Designing a minibinder against very short patch repair endonuclease

The target is bacterial very short patch repair endonuclease: MRHVPSEQKSRMMSWVRTKGTAPELALRSALHSAGIRFRLHRKDLPGKPDIVLPKYNSVIFVHGCFWHHHEGCIKSRMPKTNIEFWQDKIAANIKRDKSNQDDLEKMGWQVLVVWECDIKKNVQEVANQITLTLAKLQS

The starting binder is: NEEIEYLIDYAKVLIEYAEEQIEQMQEFMEELKENENIDDEVREMLIDELKENIDDFRVRLKFLKKYLKELEEELKNQ

Predicted complex (target, then binder):
Amino acid sequence: MRHVPSEQKSRMMSWVRTKGTAPELALRSALHSAGIRFRLHRKDLPGKPDIVLPKYNSVIFVHGCFWHHHEGCIKSRMPKTNIEFWQDKIAANIKRDKSNQDDLEKMGWQVLVVWECDIKKNVQEVANQITLTLAKLQS
Amino acid sequence: NEEIEYLIDYAKVLIEYAEEQIEQMQEFMEELKENENIDDEVREMLIDELKENIDDFRVRLKFLKKYLKELEEELKNQ
């Protein structure tokens, strides 16, 4: 009586990182308020960074804490069931993140990673830290 | 049985994530309406994008809840 999943399984399993999440939009708003010019969604860059800062040769990834395993974060805890499945899923994401970061750095980009939990806690502090980092690169 | 259980667990994780995103987007929309430090054009653009993303998550949420119910029934019948 077991049904082989088809279109529904494929659709669910292919659910890729969603662009325009609440943390991403909040950070974009805070950066805009700080006077930072940026571009969005450069499909031609490894990993398709959420925010691209050409003036600073920098890109920003806004990482979901669970999907990208934010070490030490309560939101990155693994489900207690199906542990091997989840470990494999998360490990593949971490490997892809590292590969994308390496590729971007070889192309001359600085890669900044910000976590959604940090944005939710204090988006202005995250934006301030980004601004300070970018100011160092300008000098 | 193992595949169905994995799919159930995966669907539950995605449902929780989608519900959290909708809630956060709604809260952010309320903040934008009261933010005096943002241009009206930028505020309107962000609100429109939030509305589109909420609708997308709602469509995904409806699909996931329906699929989860089907998976749970399939597991029960084994």
């Amino acid at each position: 009586m077991r049904h082989v999943p088809s279109e529904q399984k494929s659709r669910m399993m292919s659910w890729v990182r969603t662009k325009g999440t609440a943390p991403e939009l909040a950070l974009r708003s805070a950066l805009h308020s700080a006077g930072i010019r940026f571009r969005l969604h450069r499909k031609d860059l490894p990993g398709k960074p959420d925010i691209v800062l050409p003036k600073y040769n920098s890109v920003i990834f806004v990482h979901g804490c669970f999907w990208h395993h934010h070490e030490g974060c309560i939101k990155s805890r693994m489900p207690k069931t199906n542990i091997e499945f989840w470990q494999d899923k998360i490990a593949a994401n971490i490997k892809r993140d590292k590969s994308n970061q390496d590729d971007l750095e070889k192309m001359g980009w600085q890669v900044l990673v910000v976590w959604e939990c940090d944005i939710k806690k204090n988006v202005q502090e995250v934006a301030n830290q980004i601004t300070l980092t970018l100011a160092k690169l300008q000098s | 049985n193992e595949e169905i259980e994995y799919l159930i667990d995966y669907a539950k994780v995605l449902i929780e994530y989608a519900e959290e995103q909708i809630e956060q987007m709604q809260e952010f929309m309320e903040e934008l309406k009261e933010n005096e430090n943002i241009d009206d054009e930028v505020r309107e653009m962000l609100i429109d994008e939030l509305k589109e993303n909420i609708d997308d998550f709602r469509v995904r949420l409806k699909f996931l809840k329906k699929y989860l119910k089907e998976l749970e029934e399939e597991l029960k019948n084994q």

All structures here are computed, and each effect on binding is a judgement drawn from a predicted interface, not a measurement.

1. What do the binder mutations L7F, D9G, M25A and L64F do together? They give a poorer predicted binder than the starting design, which stays as the parent, the best design so far. In the parent, Leu7 and Leu64 both rest on target Met12, Asp9 hydrogen-bonds to target Asn82 and Trp86, and Met25 lies against target Thr21 and Ala22. The variant cannot be placed reliably on the target, and no single mutation can be blamed.

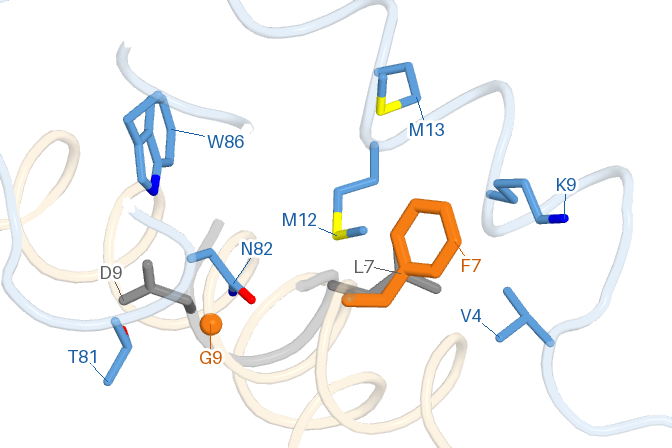
L7F and D9G near target Lys9, Met12, Asn82 and Trp86, with old side chains gray, new ones orange and target residues blue. Throughout, dashed lines are the polar contacts of just the one model drawn; only those that persist from model to model count as bonds in the text.

2. How does L46Y, in the binder's second helix, affect binding? Predicted binding is stronger, and this becomes the parent. Leu46 only grazes target Leu25 and Ser29, whereas Tyr46 settles against target Arg28 and Ser29. The larger ring probably reaches surface that leucine leaves uncovered. Elsewhere, binder Tyr17 gains a hydrogen bond to target Glu116.

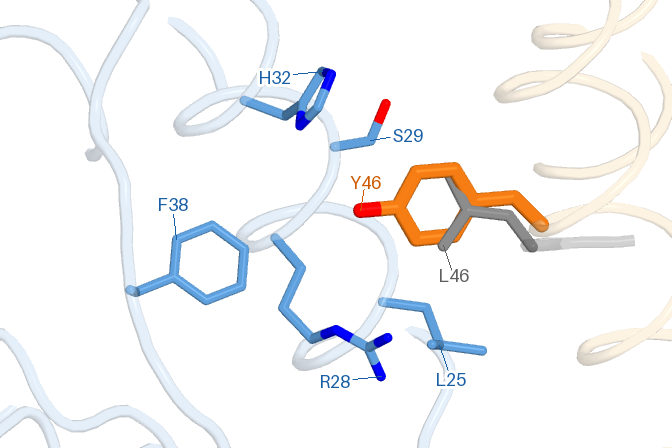
L46Y beside target Leu25, Arg28 and Ser29.

3. What follows from Q21R in the first helix? The result is a much poorer predicted binder, and the parent stays. Binder Gln21 rests on target Thr21 and hydrogen-bonds to the backbone of target Ala22. With arginine there, no dependable binding arrangement emerges. A long, charged side chain may fit badly so close to the target's backbone.

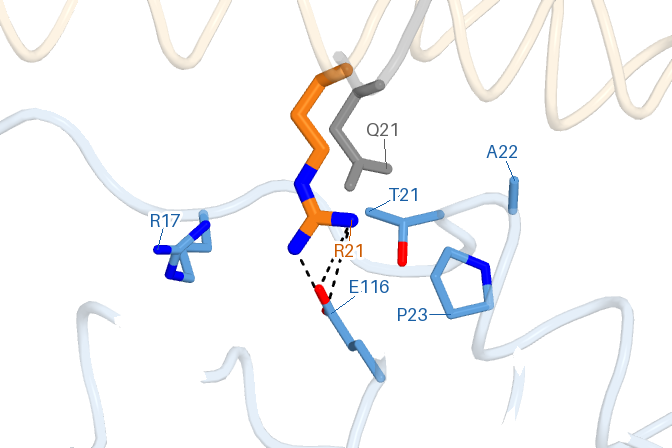
Q21R with target Thr21, Ala22 and Glu116.

4. Does L64V make a difference? Predicted binding is essentially unchanged, so Leu64 is retained. Both side chains lie against target Met12 and Trp15, suggesting that a smaller branched hydrophobic residue can do the same job. Other contacts trade off: binder Leu14, Ala18 and Phe57 pick up target Trp15, while Phe63 lets go of it.

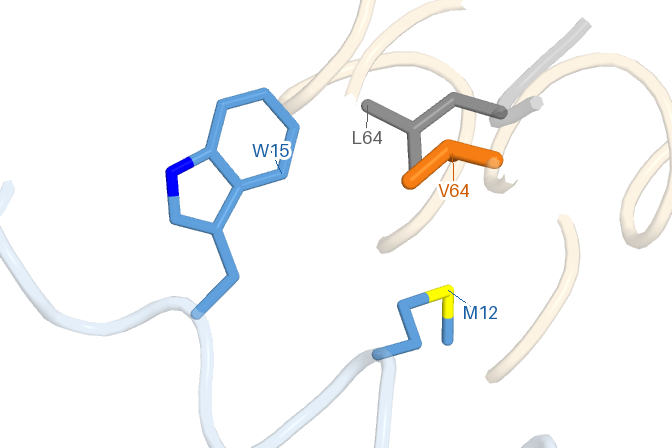
L64V next to target Met12 and Trp15.

5. What about Q21L? Predicted binding is weaker, and the mutation is dropped. Binder Leu21 only brushes target Thr21 and Pro23, and its side chain cannot make glutamine's hydrogen bond to the target's Ala22 backbone. The loop seems to want a polar partner here.

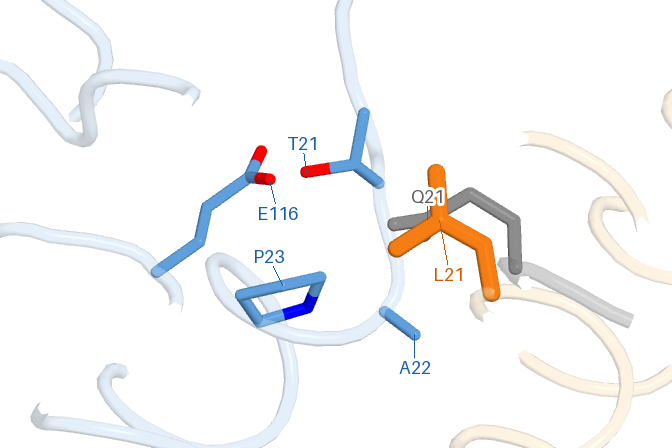
Q21L with target Thr21, Ala22 and Pro23.

6. How do Y46R and L64A fare as a pair? They make a poorer predicted binder, and neither is kept. Binder Arg46 holds on to target Ser29 but loses Arg28, whose positive charge it shares. Binder Ala64 still meets target Trp15 but no longer reaches Met12. Either loss could account for the result.

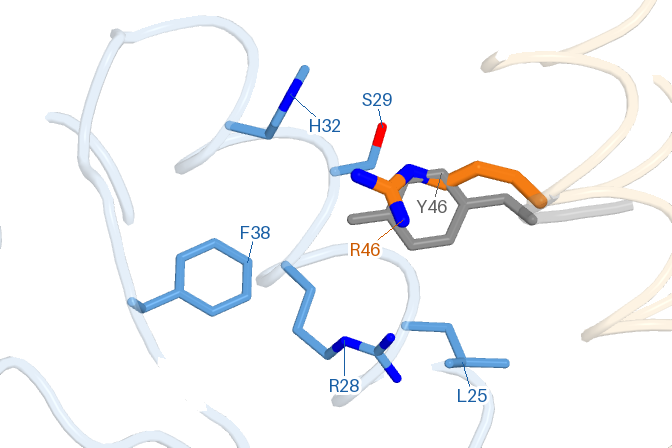
Y46R beside target Arg28, Ser29 and His32.

7. What is the effect of reversing a charge with E5K? Predicted binding stays about level, and the parent stands. Glutamate and lysine at this first-helix position both just skim target Asn82, which probably explains why the charge matters so little.

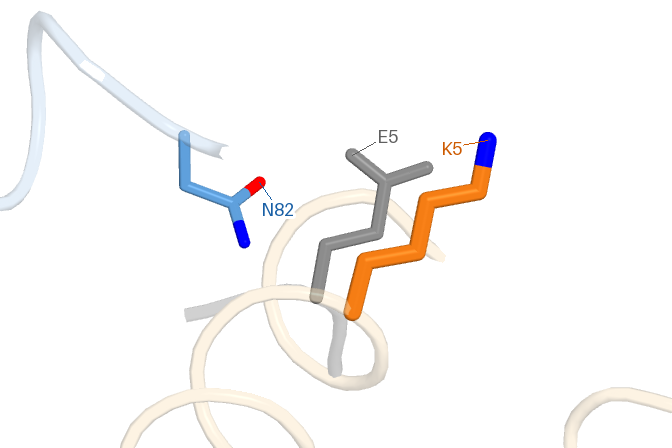
E5K near target Asn82.

8. Where does Q21E leave the design? It is a poorer predicted binder, so Gln21 remains. Binder Glu21 preserves the contact with target Thr21 and the hydrogen bond to the Ala22 backbone, but it brings a negative charge close to target Glu116. Binder Tyr17 also loses its hydrogen bond to Glu116. Repulsion is a likely cause, and with steps 3 and 5 this points to a polar but uncharged residue at position 21.

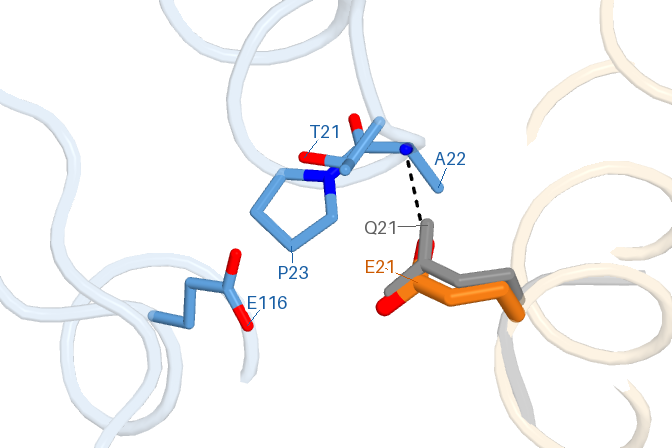
Q21E with target Thr21, Ala22 and Glu116.

9. What comes of combining Y10M and V59L? Predicted binding is stronger, and both pass into the new parent. Binder Met10 keeps tyrosine's contacts with target Met12, Met13, Val16, Trp67 and Trp86, while giving up Phe85 and Lys89. Flexible methionine may fit this hydrophobic patch more easily, and binder Glu2 and Tyr6 now reach target Phe85 and Trp86, respectively. In the second helix, Val59 hardly meets target Arg11 and Leu59 has no lasting contact, but the pairing leaves the credit unassigned.

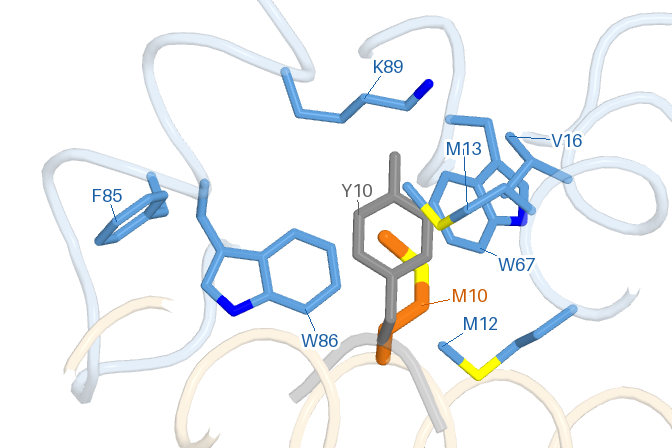
Y10M among target Met12, Met13, Trp67, Phe85 and Trp86.

10. How does the binder respond to D9E with Y67F? Predicted binding is weaker, and the parent is unchanged. Like Asp9, binder Glu9 hydrogen-bonds to target Thr81, Asn82 and Trp86. Like Tyr67, binder Phe67 lies along target Val4, Gln8, Lys9 and Met12. These contacts do not explain the decline, though binder Glu2 and Glu5 lose touch with target Phe85 and Asn82.

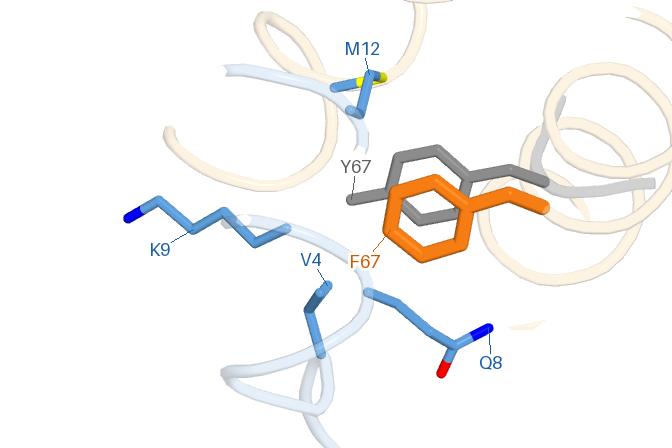
Y67F alongside target Val4, Gln8, Lys9 and Met12.

11. What happens with E20D and F28G, both in the first helix? Predicted binding is far weaker, and both are discarded. In the parent, Glu20 has no consistent partner, while Phe28 covers target Leu25 and Ala26. The variant finds no trustworthy position on the target. Glycine removes the ring and tends to loosen helices, making it the likelier cause, although it is not tried alone.

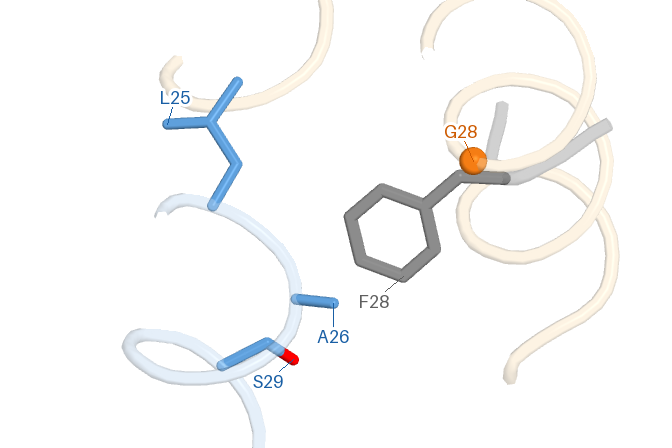
F28G near target Leu25, Ala26 and Ser29.

12. What do Y46K and L64M bring? This is a much poorer predicted binder, and the parent stays. The parent's Tyr46 lies on target Arg28 and Ser29 and hydrogen-bonds to the Arg28 backbone, while its Leu64 meets target Met12 and Trp15. How the variant would bind is uncertain. As in step 6, a positive charge near target Arg28 may be unwelcome, but again position 64 changes too.

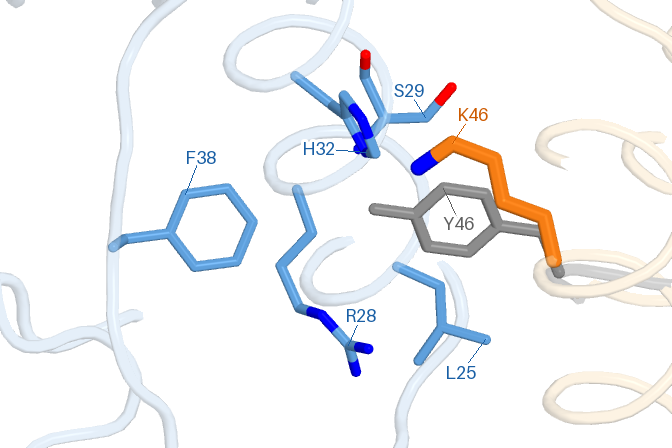
Y46K, laid onto the parent's pose, with target Arg28 and Ser29.

13. How do E3W and R60L turn out? Predicted binding is much weaker, so neither goes forward. Binder Glu3 forms a salt bridge with target Lys9, and binder Arg60 lies against target Trp15 while hydrogen-bonding to Thr18. The hydrophobic replacements cannot reproduce those polar links, which may be why the model cannot settle on a complex.

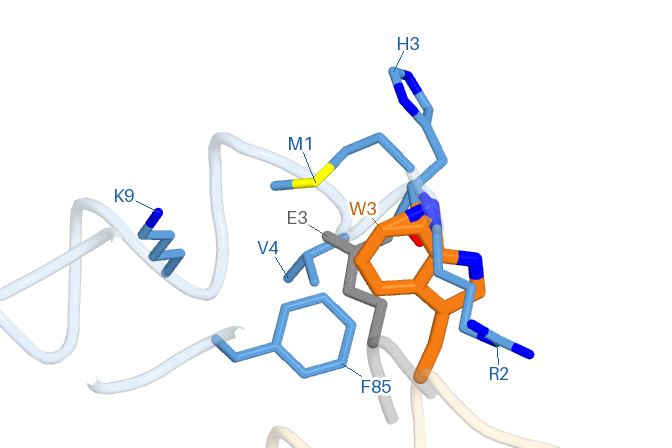
E3W near target Val4, Lys9 and Phe85.

14. What is the combined effect of Y6F, V13I, R60V and Y67F? The variant is a far poorer predicted binder and is set aside. Binder Phe6 adds a contact with target Met13, and Phe67 keeps tyrosine's partners. However, binder Ile13 retains only target Trp86, losing Phe66 and Trp67. Binder Val60 touches target Trp15 without bonding to Thr18, and binder Phe63 and Leu64 come away from Trp15. Looser packing around that ring could contribute, but no mutation is isolated.

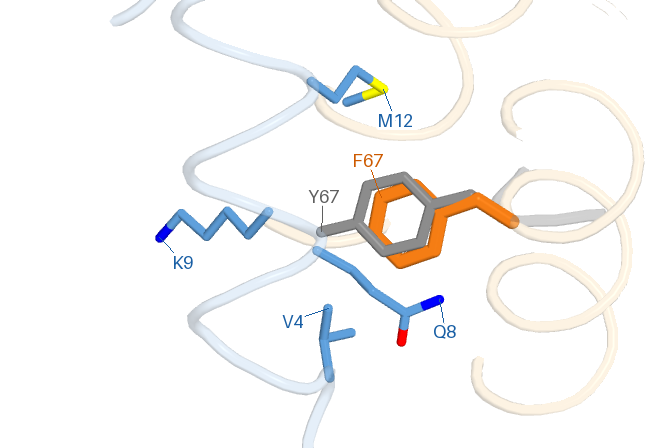
Y67F with target Val4, Gln8, Lys9 and Met12.

15. What happens when Y6I, D9E, V13I and E74M come together? They yield a better predicted binder, which becomes the parent. Binder Ile6 stays on target Asn82 and Phe85 but leaves Trp86, and Glu9 preserves the hydrogen bonds to target Thr81, Asn82 and Trp86. Binder Ile13 keeps target Phe66 and Trp86 and exchanges Trp67 for Pro79, while binder Met10 picks up Phe85. Near the binder's end, Met74 gives up glutamate's faint contact with target Val4. Repacking around the target's aromatic rings is a plausible reason for the gain. D9E and V13I also appear in steps 10 and 14, so their value may depend on the accompanying mutations.

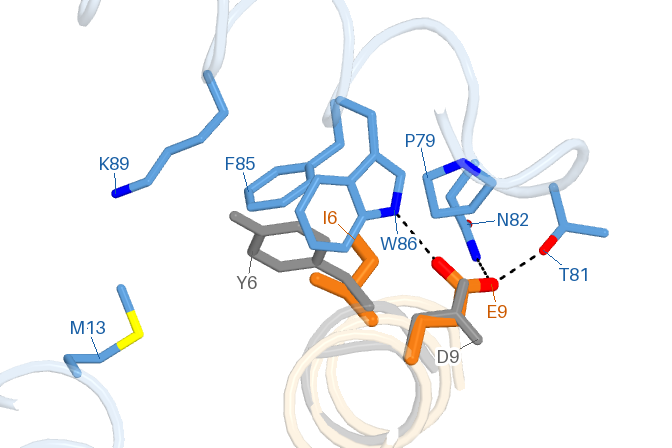
D9E and Y6I near target Thr81, Asn82, Phe85 and Trp86.

16. How does the set L7Y, Q21Y, R60H and Y67F compare? Predicted binding is far weaker, and the parent is kept. Binder Tyr7 adds target Val4, while Phe67 gains Val4 and loses target Lys9. Binder Tyr21 spreads over target Trp15, Thr21, Pro23 and Glu116. It hydrogen-bonds to Glu116 instead of the Ala22 backbone, and binder Tyr17 loses its hold on Thr21 and Glu116. Binder His60 lacks the bond to target Thr18. The added contacts apparently do not make up for those displaced.

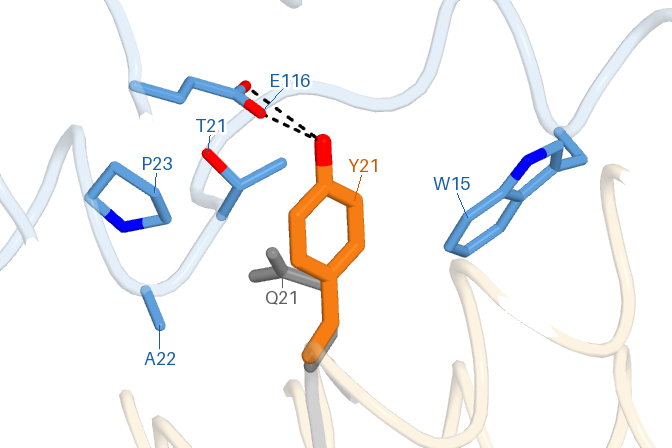
Q21Y among target Trp15, Thr21, Ala22, Pro23 and Glu116.

17. What results from I6F, L7Q, F28V and L64W? The design is a much poorer predicted binder, and none of these is adopted. Binder Phe6 loses target Asn82, Gln7 leaves target Met12 and scarcely reaches Lys9, Val28 loses target Leu25, and Trp64 also leaves Met12. Uncovering hydrophobic surface at both ends of the interface probably contributes, though the individual effects cannot be separated.

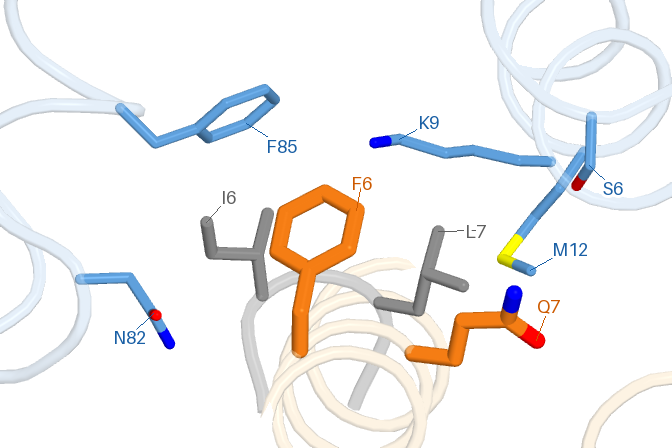
I6F and L7Q near target Lys9, Met12, Asn82 and Phe85.

The best design comes from step 15 and carries Y6I, D9E, Y10M, V13I, L46Y, V59L and E74M. It is a far better predicted binder than the start, with a confidently modelled interface.

Its sequence is: NEEIEILIEMAKILIEYAEEQIEQMQEFMEELKENENIDDEVREMYIDELKENIDDFRLRLKFLKKYLKELEEMLKNQ

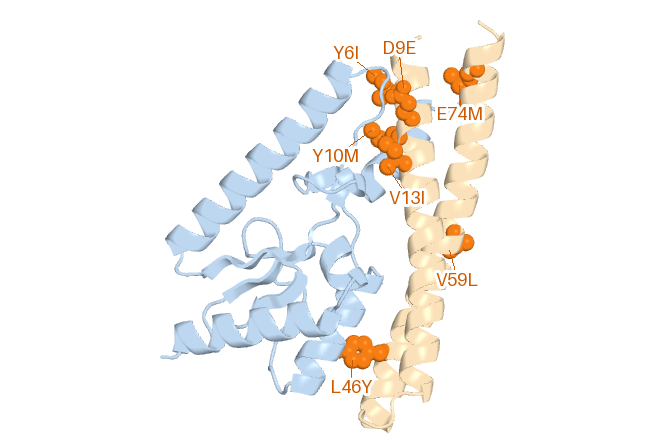
The final complex, with the target pale blue, the binder pale orange and side chains that differ from the start as orange spheres.

The predictions favor hydrophobic cover for the target's Met12, Trp15 and the patch around Trp67, Phe85 and Trp86. The binder supplies it through Ile6, Leu7, Met10, Ile13, Phe63, Leu64 and Tyr67, with valine tolerated at position 64. At the other end, they favor aromatic rings on the binder: Tyr46 against target Arg28 and Ser29 and, less directly supported, Phe28 over target Leu25 and Ala26.

Among polar residues, the clearest predicted preference is for the binder's neutral Gln21 against the target's Thr21 and Ala22. The best design also pairs binder Glu3 with target Lys9, Glu9 with the target's Thr81, Asn82 and Trp86, Tyr17 with target Glu116, and Arg60 with target Thr18. Binder position 5 accepts either charge.

The predictions argue against a charged residue or leucine at binder position 21. More tentatively, because these mutations only come in combinations, they disfavor a positive charge at 46, a small residue at 28, and replacing Leu7, Arg60 or Tyr67.